Client: My target is a DUF3846 domain-containing protein from Dietzia, possibly just one domain of it: MTAHRGVLVEPDGTVSIETFDSVDLEALRTTVGARYVDVVRVASMGGADDLTLDAWVDDEGLFTAEFNPVASFMVASLLGATCQRFHGKMLFVAGNTTTGDSVGLPAVTEKALVDLGEYLAKSL

My starting design is this nanobody: QVQLQESGGGLVQPGGSLRLSCAASGSLSNVLLVGWYRQPPGKQREWVATILLKYRPSYADSVKGRFAISRDNAKNTVYLQMNDLKPEDTAVYYCNAGGLFSESWGQGTQVTVSS

The two are predicted to dock like this:
């Protein structure tokens, strides 16, 4: 049995691991704490798995939630360019481009995101 | 994939200094972070310091003010300057280069702080 894992970044700079039986829409909504969620495709992982790195956020977070500086800098660093300011919690998971499903992060990706998030939380 | 080689470890008296080097072969363009970790005898590997290429480094509380991580982009090398060394700093020190899709570890360099 393989648990799916994601990285959650909160506006206060908290970086944590979330574990799922399945990364479905209900899990995304509950974890982000939002009725409607939106996705930012941050990167394609490539390789035989055809995975993407997806960041899930509150679709209405600009109006309803606190600015998330760590998450915003994480996305900017990963995209290599300035991007929008994100609000509320941000959940990183992988996407399977063949099935369209959200799935857990590979271990190497999880570690990279935790390291980046914790680095930014201490440096900002 | 980047290959890493640490150097600069050795035996040093308490209060002494060492400078560790982590030389990378291959491109660091896909690397997000470079960090130093250490594994004390009989203990789990623990984080020491991290640097995002252009930004301020971060440190574990136990080494703040004594250790400094830096990078020389021209030489593809990351350094860990270790000052005011203590017996509890004794460990194998590992360099790590982390990207989204891959991670590279060096082979480790032994640091022994003994009176």
């Amino acid at each position: 049995m393989t648990a799916h894992r994601g990285v959650l970044v909160e506006p206060d700079g908290t970086v944590s691991i979330e574990t799922f039986d399945s990364v479905d829409l209900e899990a995304l909504r509950t974890t982000v704490g939002a009725r409607y969620v939106d996705v930012v495709r941050v990167a394609s992982m490539g390789g035989a798995d055809d995975l993407t790195l997806d960041a899930w956020v509150d679709d209405e977070g600009l109006f309803t939630a606190e600015f998330n500086p760590v998450a915003s800098f994480m996305v900017a660093s990963l995209l290599g360019a300035t991007c929008q300011r994100f609000h509320g919690k941000m959940l990183f998971v992988a996407g399977n481009t063949t099935t369209g499903d959200s799935v857990g992060l590979p271990a190497v990706t999880e570690k990279a995101l935790v390291d980046l998030g914790e680095y930014l939380a201490k440096s900002l | 994939q980047v290959q890493l080689q640490e150097s600069g470890g050795g035996l040093v008296q308490p209060g002494g200094s060492l400078r560790l080097s982590c030389a990378a072969s291959g491109s660091l363009s896909n690397v997000l972070l470079v960090g130093w970790y250490r594994q004390p005898p009989g203990k789990q590997r623990e984080w020491v310091a991290t640097i995002l290429l252009k930004y301020r480094p971060s440190y574990a509380d136990s080494v703040k003010g004594r250790f400094a991580i830096s990078r020389d982009n021209a030489k593809n090398t990351v350094y860990l300057q270790m000052n005011d060394l203590k017996p509890e700093d004794t460990a194998v020190y590992y360099c790590n280069a982390g990207g989204l899709f891959s991670e590279s570890w060096g082979q480790g360099t032994q640091v022994t702080v003994s009176s």

How does it sit?

Consultant: All structures and binding outcomes here come from computer prediction, with nothing measured. Numbering runs sequentially along each chain, without an antibody scheme.

The binder lies along a target helix carrying Lys111, Asp115, Leu116 and Tyr119. Leu33 in CDR1 and much of CDR2 gather around Tyr119, while framework Tyr37 hydrogen-bonds to Lys111 and Asp115. In CDR3, Glu103 forms a salt bridge with Lys111, Leu100 rests against the target's Leu53, Leu78 and Leu113, and Phe101 meets its Ser44 and Met45.

Client: The first step changes the binder's Leu52 to Phe, in CDR2. What happens?

Consultant: Predicted binding is reduced. The ring touches the target's Leu116 and Tyr119, as leucine does. Some contacts form elsewhere, but the binder's Leu33 loses those same residues, and Tyr37 loses its hydrogen bond to Asp115. The larger ring may crowd Leu33. The starting design remains the current lead.

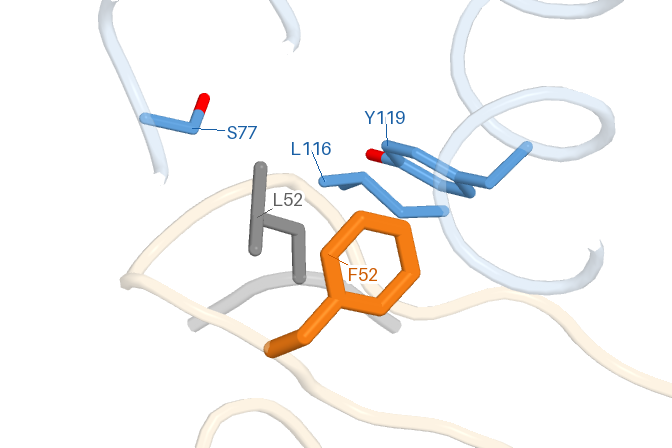
Leu52 to Phe near the target's Ser77, Leu116 and Tyr119, with the old side chain gray, the new one orange and target residues blue. In every panel, a dashed line is a polar contact in that particular model; the discussion ignores those that don't recur across predictions.

Client: What about Leu33 to Ser, in CDR1?

Consultant: It ranks better and becomes the current lead. Leucine lies against the target's Asp115, Leu116 and Tyr119, whereas serine makes no lasting contact. Several other contacts also go, although the binder's Leu100 gains the target's Thr109. The contacts don't readily explain the gain; perhaps a greasy side chain suits the charged Asp115 poorly.

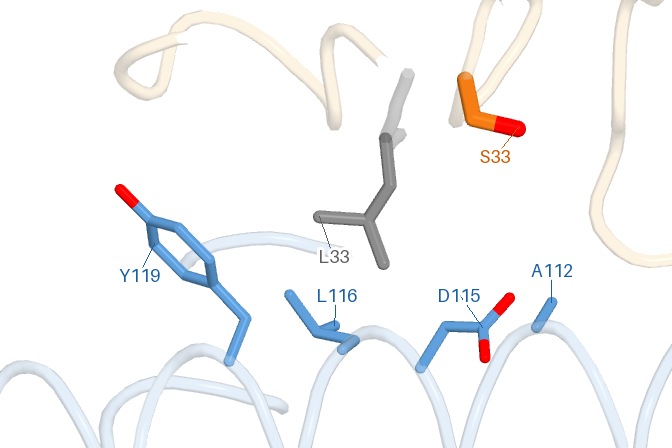
Leu33 to Ser, with the target's Ala112, Asp115, Leu116 and Tyr119.

Client: With Ser33 in place, how does Arg56 to Tyr fare in CDR2?

Consultant: Predicted affinity decreases sharply, so Arg56 stays. Tyrosine leans on the target's Tyr119, but the backbone hydrogen bond that Arg56 makes to it disappears. The neighboring binder residue, Tyr55, also lets go of Tyr119 and Leu120. Since a backbone bond is lost, the edit probably shifts the loop itself.

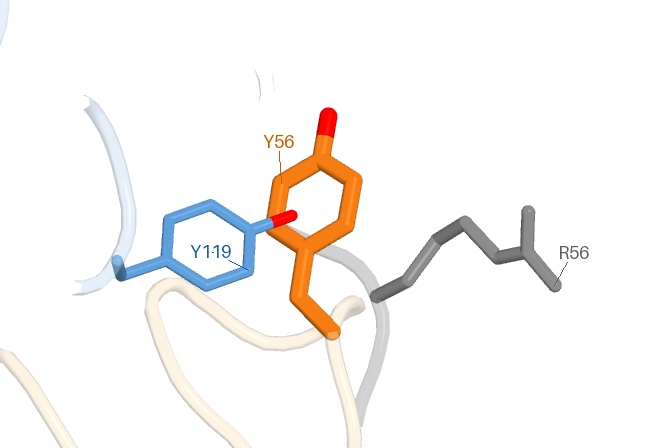
Arg56 to Tyr, beside the target's Tyr119.

Client: And that neighbor, Tyr55 to Thr?

Consultant: This ranks worse than the current lead. Here Tyr55 hydrogen-bonds to the target's Ser77 and nestles against Tyr119 and Leu120. Threonine keeps only Tyr119. It has a hydroxyl too, but apparently lacks the reach to span these helical parts of the target.

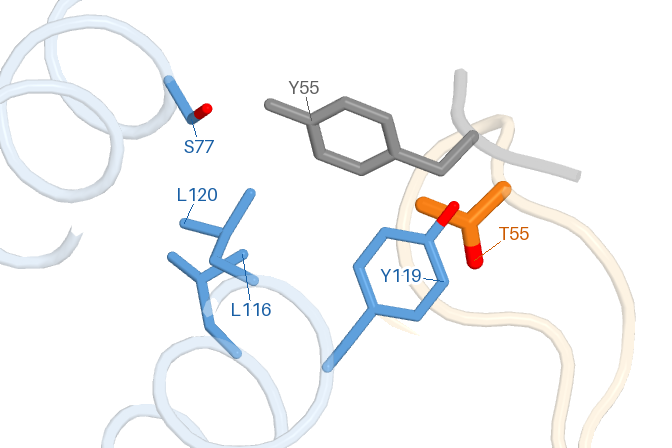
Tyr55 to Thr, among the target's Ser77, Leu116, Tyr119 and Leu120.

Client: What does Pro57 to Ile do, also in CDR2?

Consultant: It is predicted to be very harmful. Proline has no regular contact with the target, yet with isoleucine the binder cannot be placed reliably. Proline restricts the backbone, so it may hold the preceding residues in their binding shape.

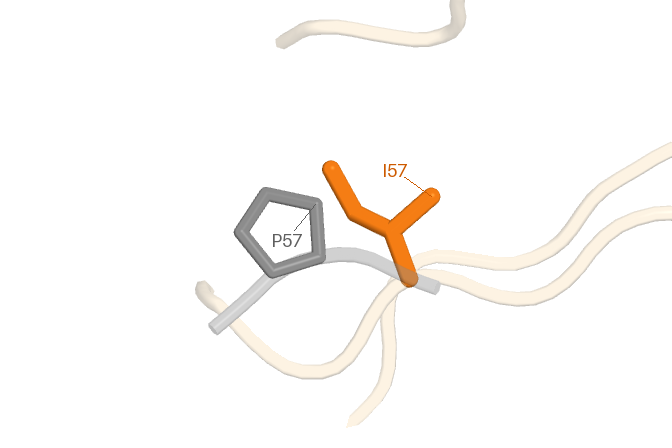
Pro57 to Ile, with no target residue near enough to draw.

Client: Suppose Tyr55 goes to Pro?

Consultant: Predicted binding is much weaker, and no dependable binding arrangement emerges. Proline offers neither the hydroxyl that reaches the target's Ser77 nor the aromatic face that meets Tyr119 and Leu120. It may also bend CDR2 unfavorably.

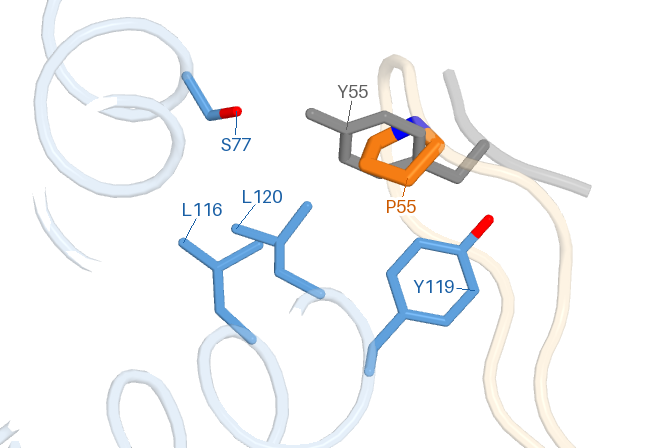
Tyr55 to Pro, shown with the target's Ser77, Leu116, Tyr119 and Leu120.

Client: How about Tyr55 to Val?

Consultant: Predicted affinity decreases. Like threonine, valine retains the target's Tyr119 but misses Ser77 and Leu120. The binder's Leu53 picks up the target's Leu116, while CDR3 loses touch with Thr109 and Ala43. A small hydrophobic group seems an inadequate substitute for the ring.

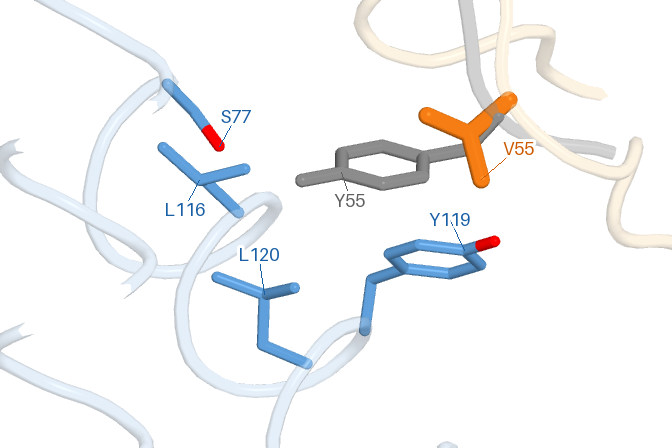
Tyr55 to Val, near the target's Ser77, Leu116, Tyr119 and Leu120.

Client: And Tyr55 to Lys?

Consultant: The design ranks worse, so the current lead keeps Tyr55. Lysine only grazes the target's Tyr119 and drops Ser77 and Leu120. Despite some new packing elsewhere, the binder's Arg56 loses its backbone bond to Tyr119. Length alone seems insufficient, as a flexible, charged chain lacks tyrosine's flat surface.

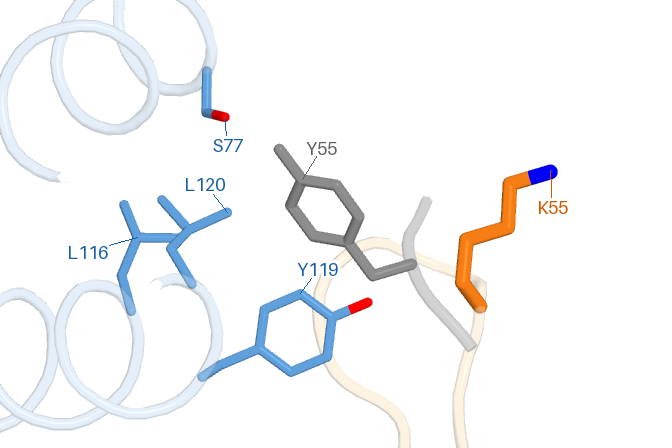
Tyr55 to Lys, alongside the target's Ser77, Leu116, Tyr119 and Leu120.

Client: In CDR3, what comes of Phe101 to Tyr?

Consultant: Predicted binding is greatly reduced, and Phe101 stays. In the current lead its ring sits against the target's Ala43, Ser44, Met45, Thr52 and Leu53. With tyrosine, the binder's position becomes uncertain. The only addition is a hydroxyl, which suggests a snug site with little room for a polar tip.

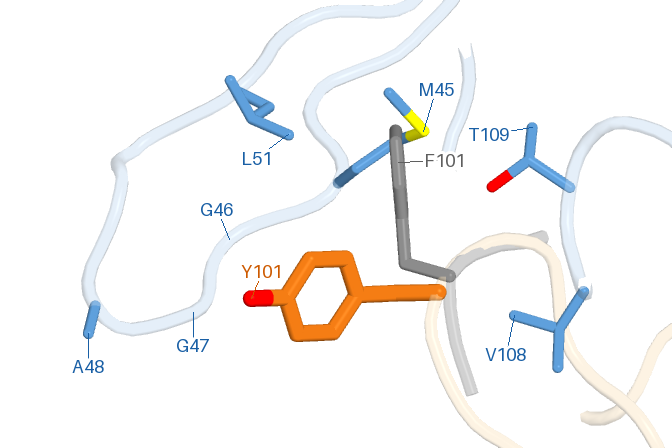
Phe101 to Tyr, with target residues including Met45, Leu51, Val108 and Thr109.

Client: What about Gly98 to Leu, in the same loop?

Consultant: Predicted binding is improved, making this the current lead. Glycine has no consistent target contact, while leucine settles against Lys111 and Ala112 on the target helix. The binder's Glu103 also regains its salt bridge with Lys111, though Phe101 loses Ala43. Leucine plausibly fills a gap over the small alanine and the hydrocarbon stem of the lysine.

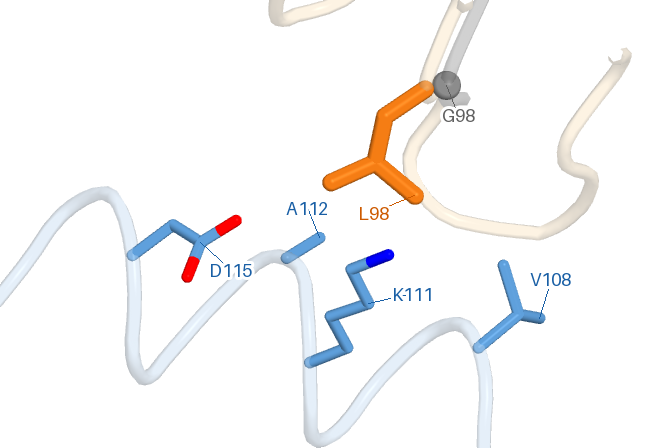
Gly98 to Leu, facing the target's Val108, Lys111, Ala112 and Asp115.

Client: With Leu98 carried forward, how does Gly99 to Pro do?

Consultant: It ranks far worse, so the glycine remains. Gly99 merely brushes the target's Val108 and Ala112, but the proline version finds no reliable placement. Glycine allows backbone angles that proline cannot adopt, and CDR3 may need them to present Leu100 and Phe101.

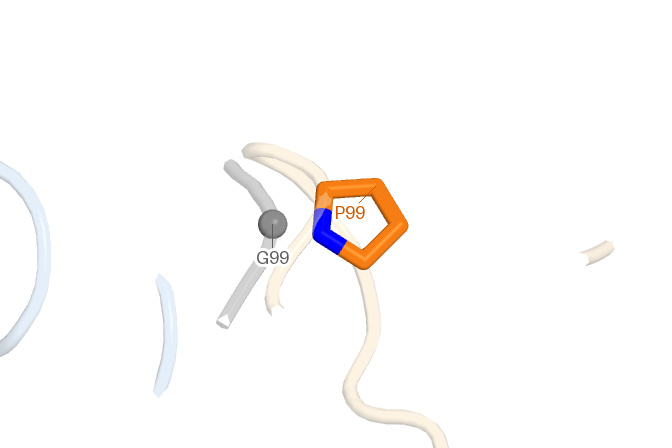
Gly99 to Pro, with no target residue within drawing range.

Client: And Phe101 to Lys?

Consultant: Predicted affinity falls steeply, and the edit is dropped. Lysine keeps the target's Met45 but loses Ser44, and the binder's Leu100 no longer packs against Thr109. Together with the tyrosine result, this suggests that the site prefers a wholly nonpolar side chain.

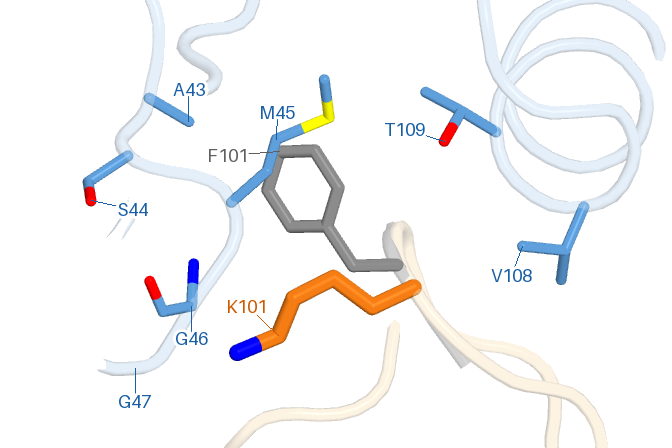
Phe101 to Lys, near target residues including Ala43, Ser44, Met45 and Thr109.

Client: The next step combines Ser33 to Arg, Leu52 to Phe and Ser102 to Thr, one in each CDR. What is the result?

Consultant: The combination is predicted to be helpful, and all three edits enter the current lead. Where serine has no stable contact, Arg33 forms a salt bridge with the target's Asp115, although it also approaches the positively charged Lys111. Phe52 keeps the target's Leu116 and Tyr119 and adds Asp115. Thr102, like serine, just skims the target's Val108.

No single edit can take the credit. Phe52 alone ranks worse in the starting design, which has Leu33, so its effect may depend on its surroundings.

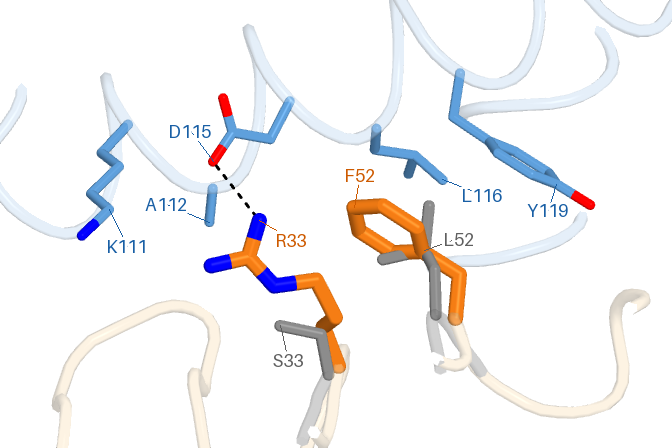
Leu52 to Phe and Ser33 to Arg, with the target's Lys111, Ala112, Asp115, Leu116 and Tyr119.

Client: On that design, what does Tyr55 to Ile do?

Consultant: Predicted binding is far weaker, so Tyr55 stays. Isoleucine holds no persistent target contact, giving up the hydrogen bond to Ser77 and the packing against Tyr119 and Leu120. Hydrophobic bulk evidently cannot stand in for tyrosine's shape and hydroxyl.

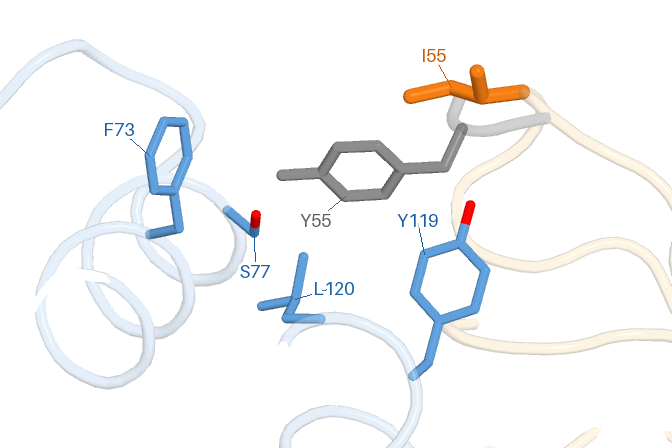
Tyr55 to Ile, amid the target's Phe73, Ser77, Tyr119 and Leu120.

Client: How does Leu98 to Tyr fare in CDR3?

Consultant: It ranks much worse, and Leu98 is kept. In the current lead, leucine rests on the target's Ala112. Tyrosine adds contact with Lys111 and a hydrogen bond to Asp115, and the binder's Arg33 is no longer close to Lys111. These changes look favorable and leave the outcome unexplained. The ring may simply be too bulky here.

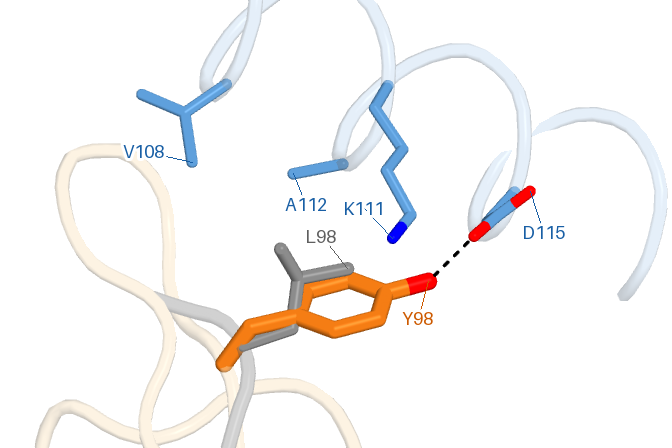
Leu98 to Tyr, against the target's Val108, Lys111, Ala112 and Asp115.

Client: What about Leu28 to Ile, in CDR1?

Consultant: Predicted binding is essentially unchanged, and the current lead stands. Neither side chain engages the target steadily. The binder's Leu32 loses contact with the target's Leu78, at no apparent cost.

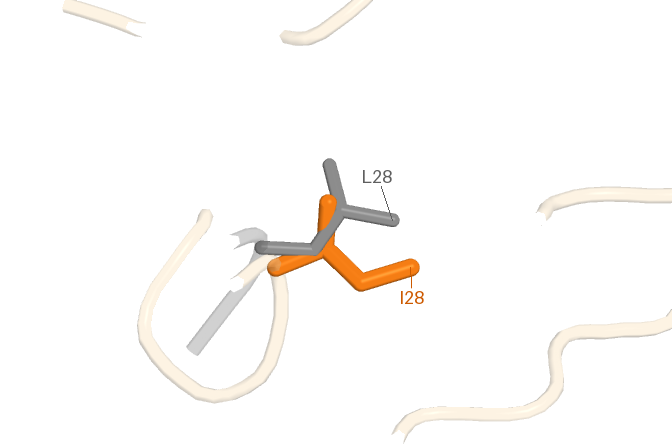
Leu28 to Ile, with no target residue close enough to show.

Client: Which design is best overall?

Consultant: The one carrying Arg33, Phe52, Leu98 and Thr102. It ranks far better than the start, and its interface is predicted with confidence. Its sequence is: QVQLQESGGGLVQPGGSLRLSCAASGSLSNVLRVGWYRQPPGKQREWVATIFLKYRPSYADSVKGRFAISRDNAKNTVYLQMNDLKPEDTAVYYCNALGLFTESWGQGTQVTVSS

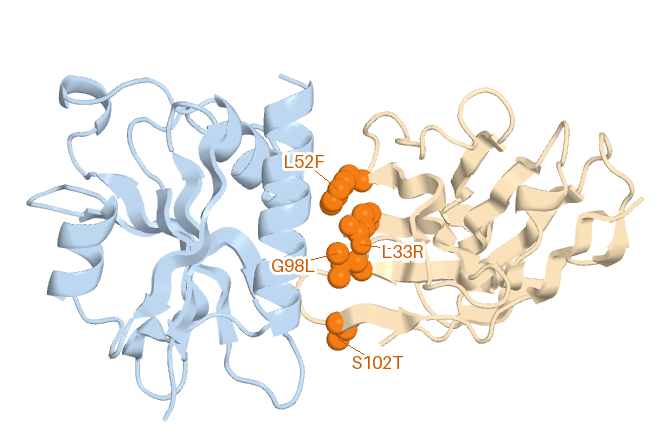
The whole final complex, with the target pale blue, the binder pale orange and side chains that differ from the start as orange spheres.

Client: So what does this target want from a binder?

Consultant: The predictions favor hydrophobic packing along the target helix from Val108 to Leu120 and the surface beside it, supported by polar contacts. In CDR2, they favor Tyr55, whose ring meets the target's Tyr119 and Leu120 while its hydroxyl reaches Ser77, and Arg56, whose backbone bonds to Tyr119.

In CDR3, they favor a medium aliphatic side chain at 98, over the target's Ala112, and a nonpolar ring at 101, against its Ser44 and Met45. The binder's Leu100, among the target's Leu53, Leu78, Thr109 and Leu113, also looks central, though it is never varied. Complementary charges appear to suit the helix, with the binder's Glu103 pairing with Lys111 and Arg33 with Asp115, but Arg33 and Phe52 are supported only together with Thr102.

The predictions argue against replacing the binder's Tyr55, putting tyrosine at 56 or 98, or adding a hydroxyl or charge at 101. They also favor keeping Pro57 and Gly99, which have little or no target contact but probably shape the binding loops.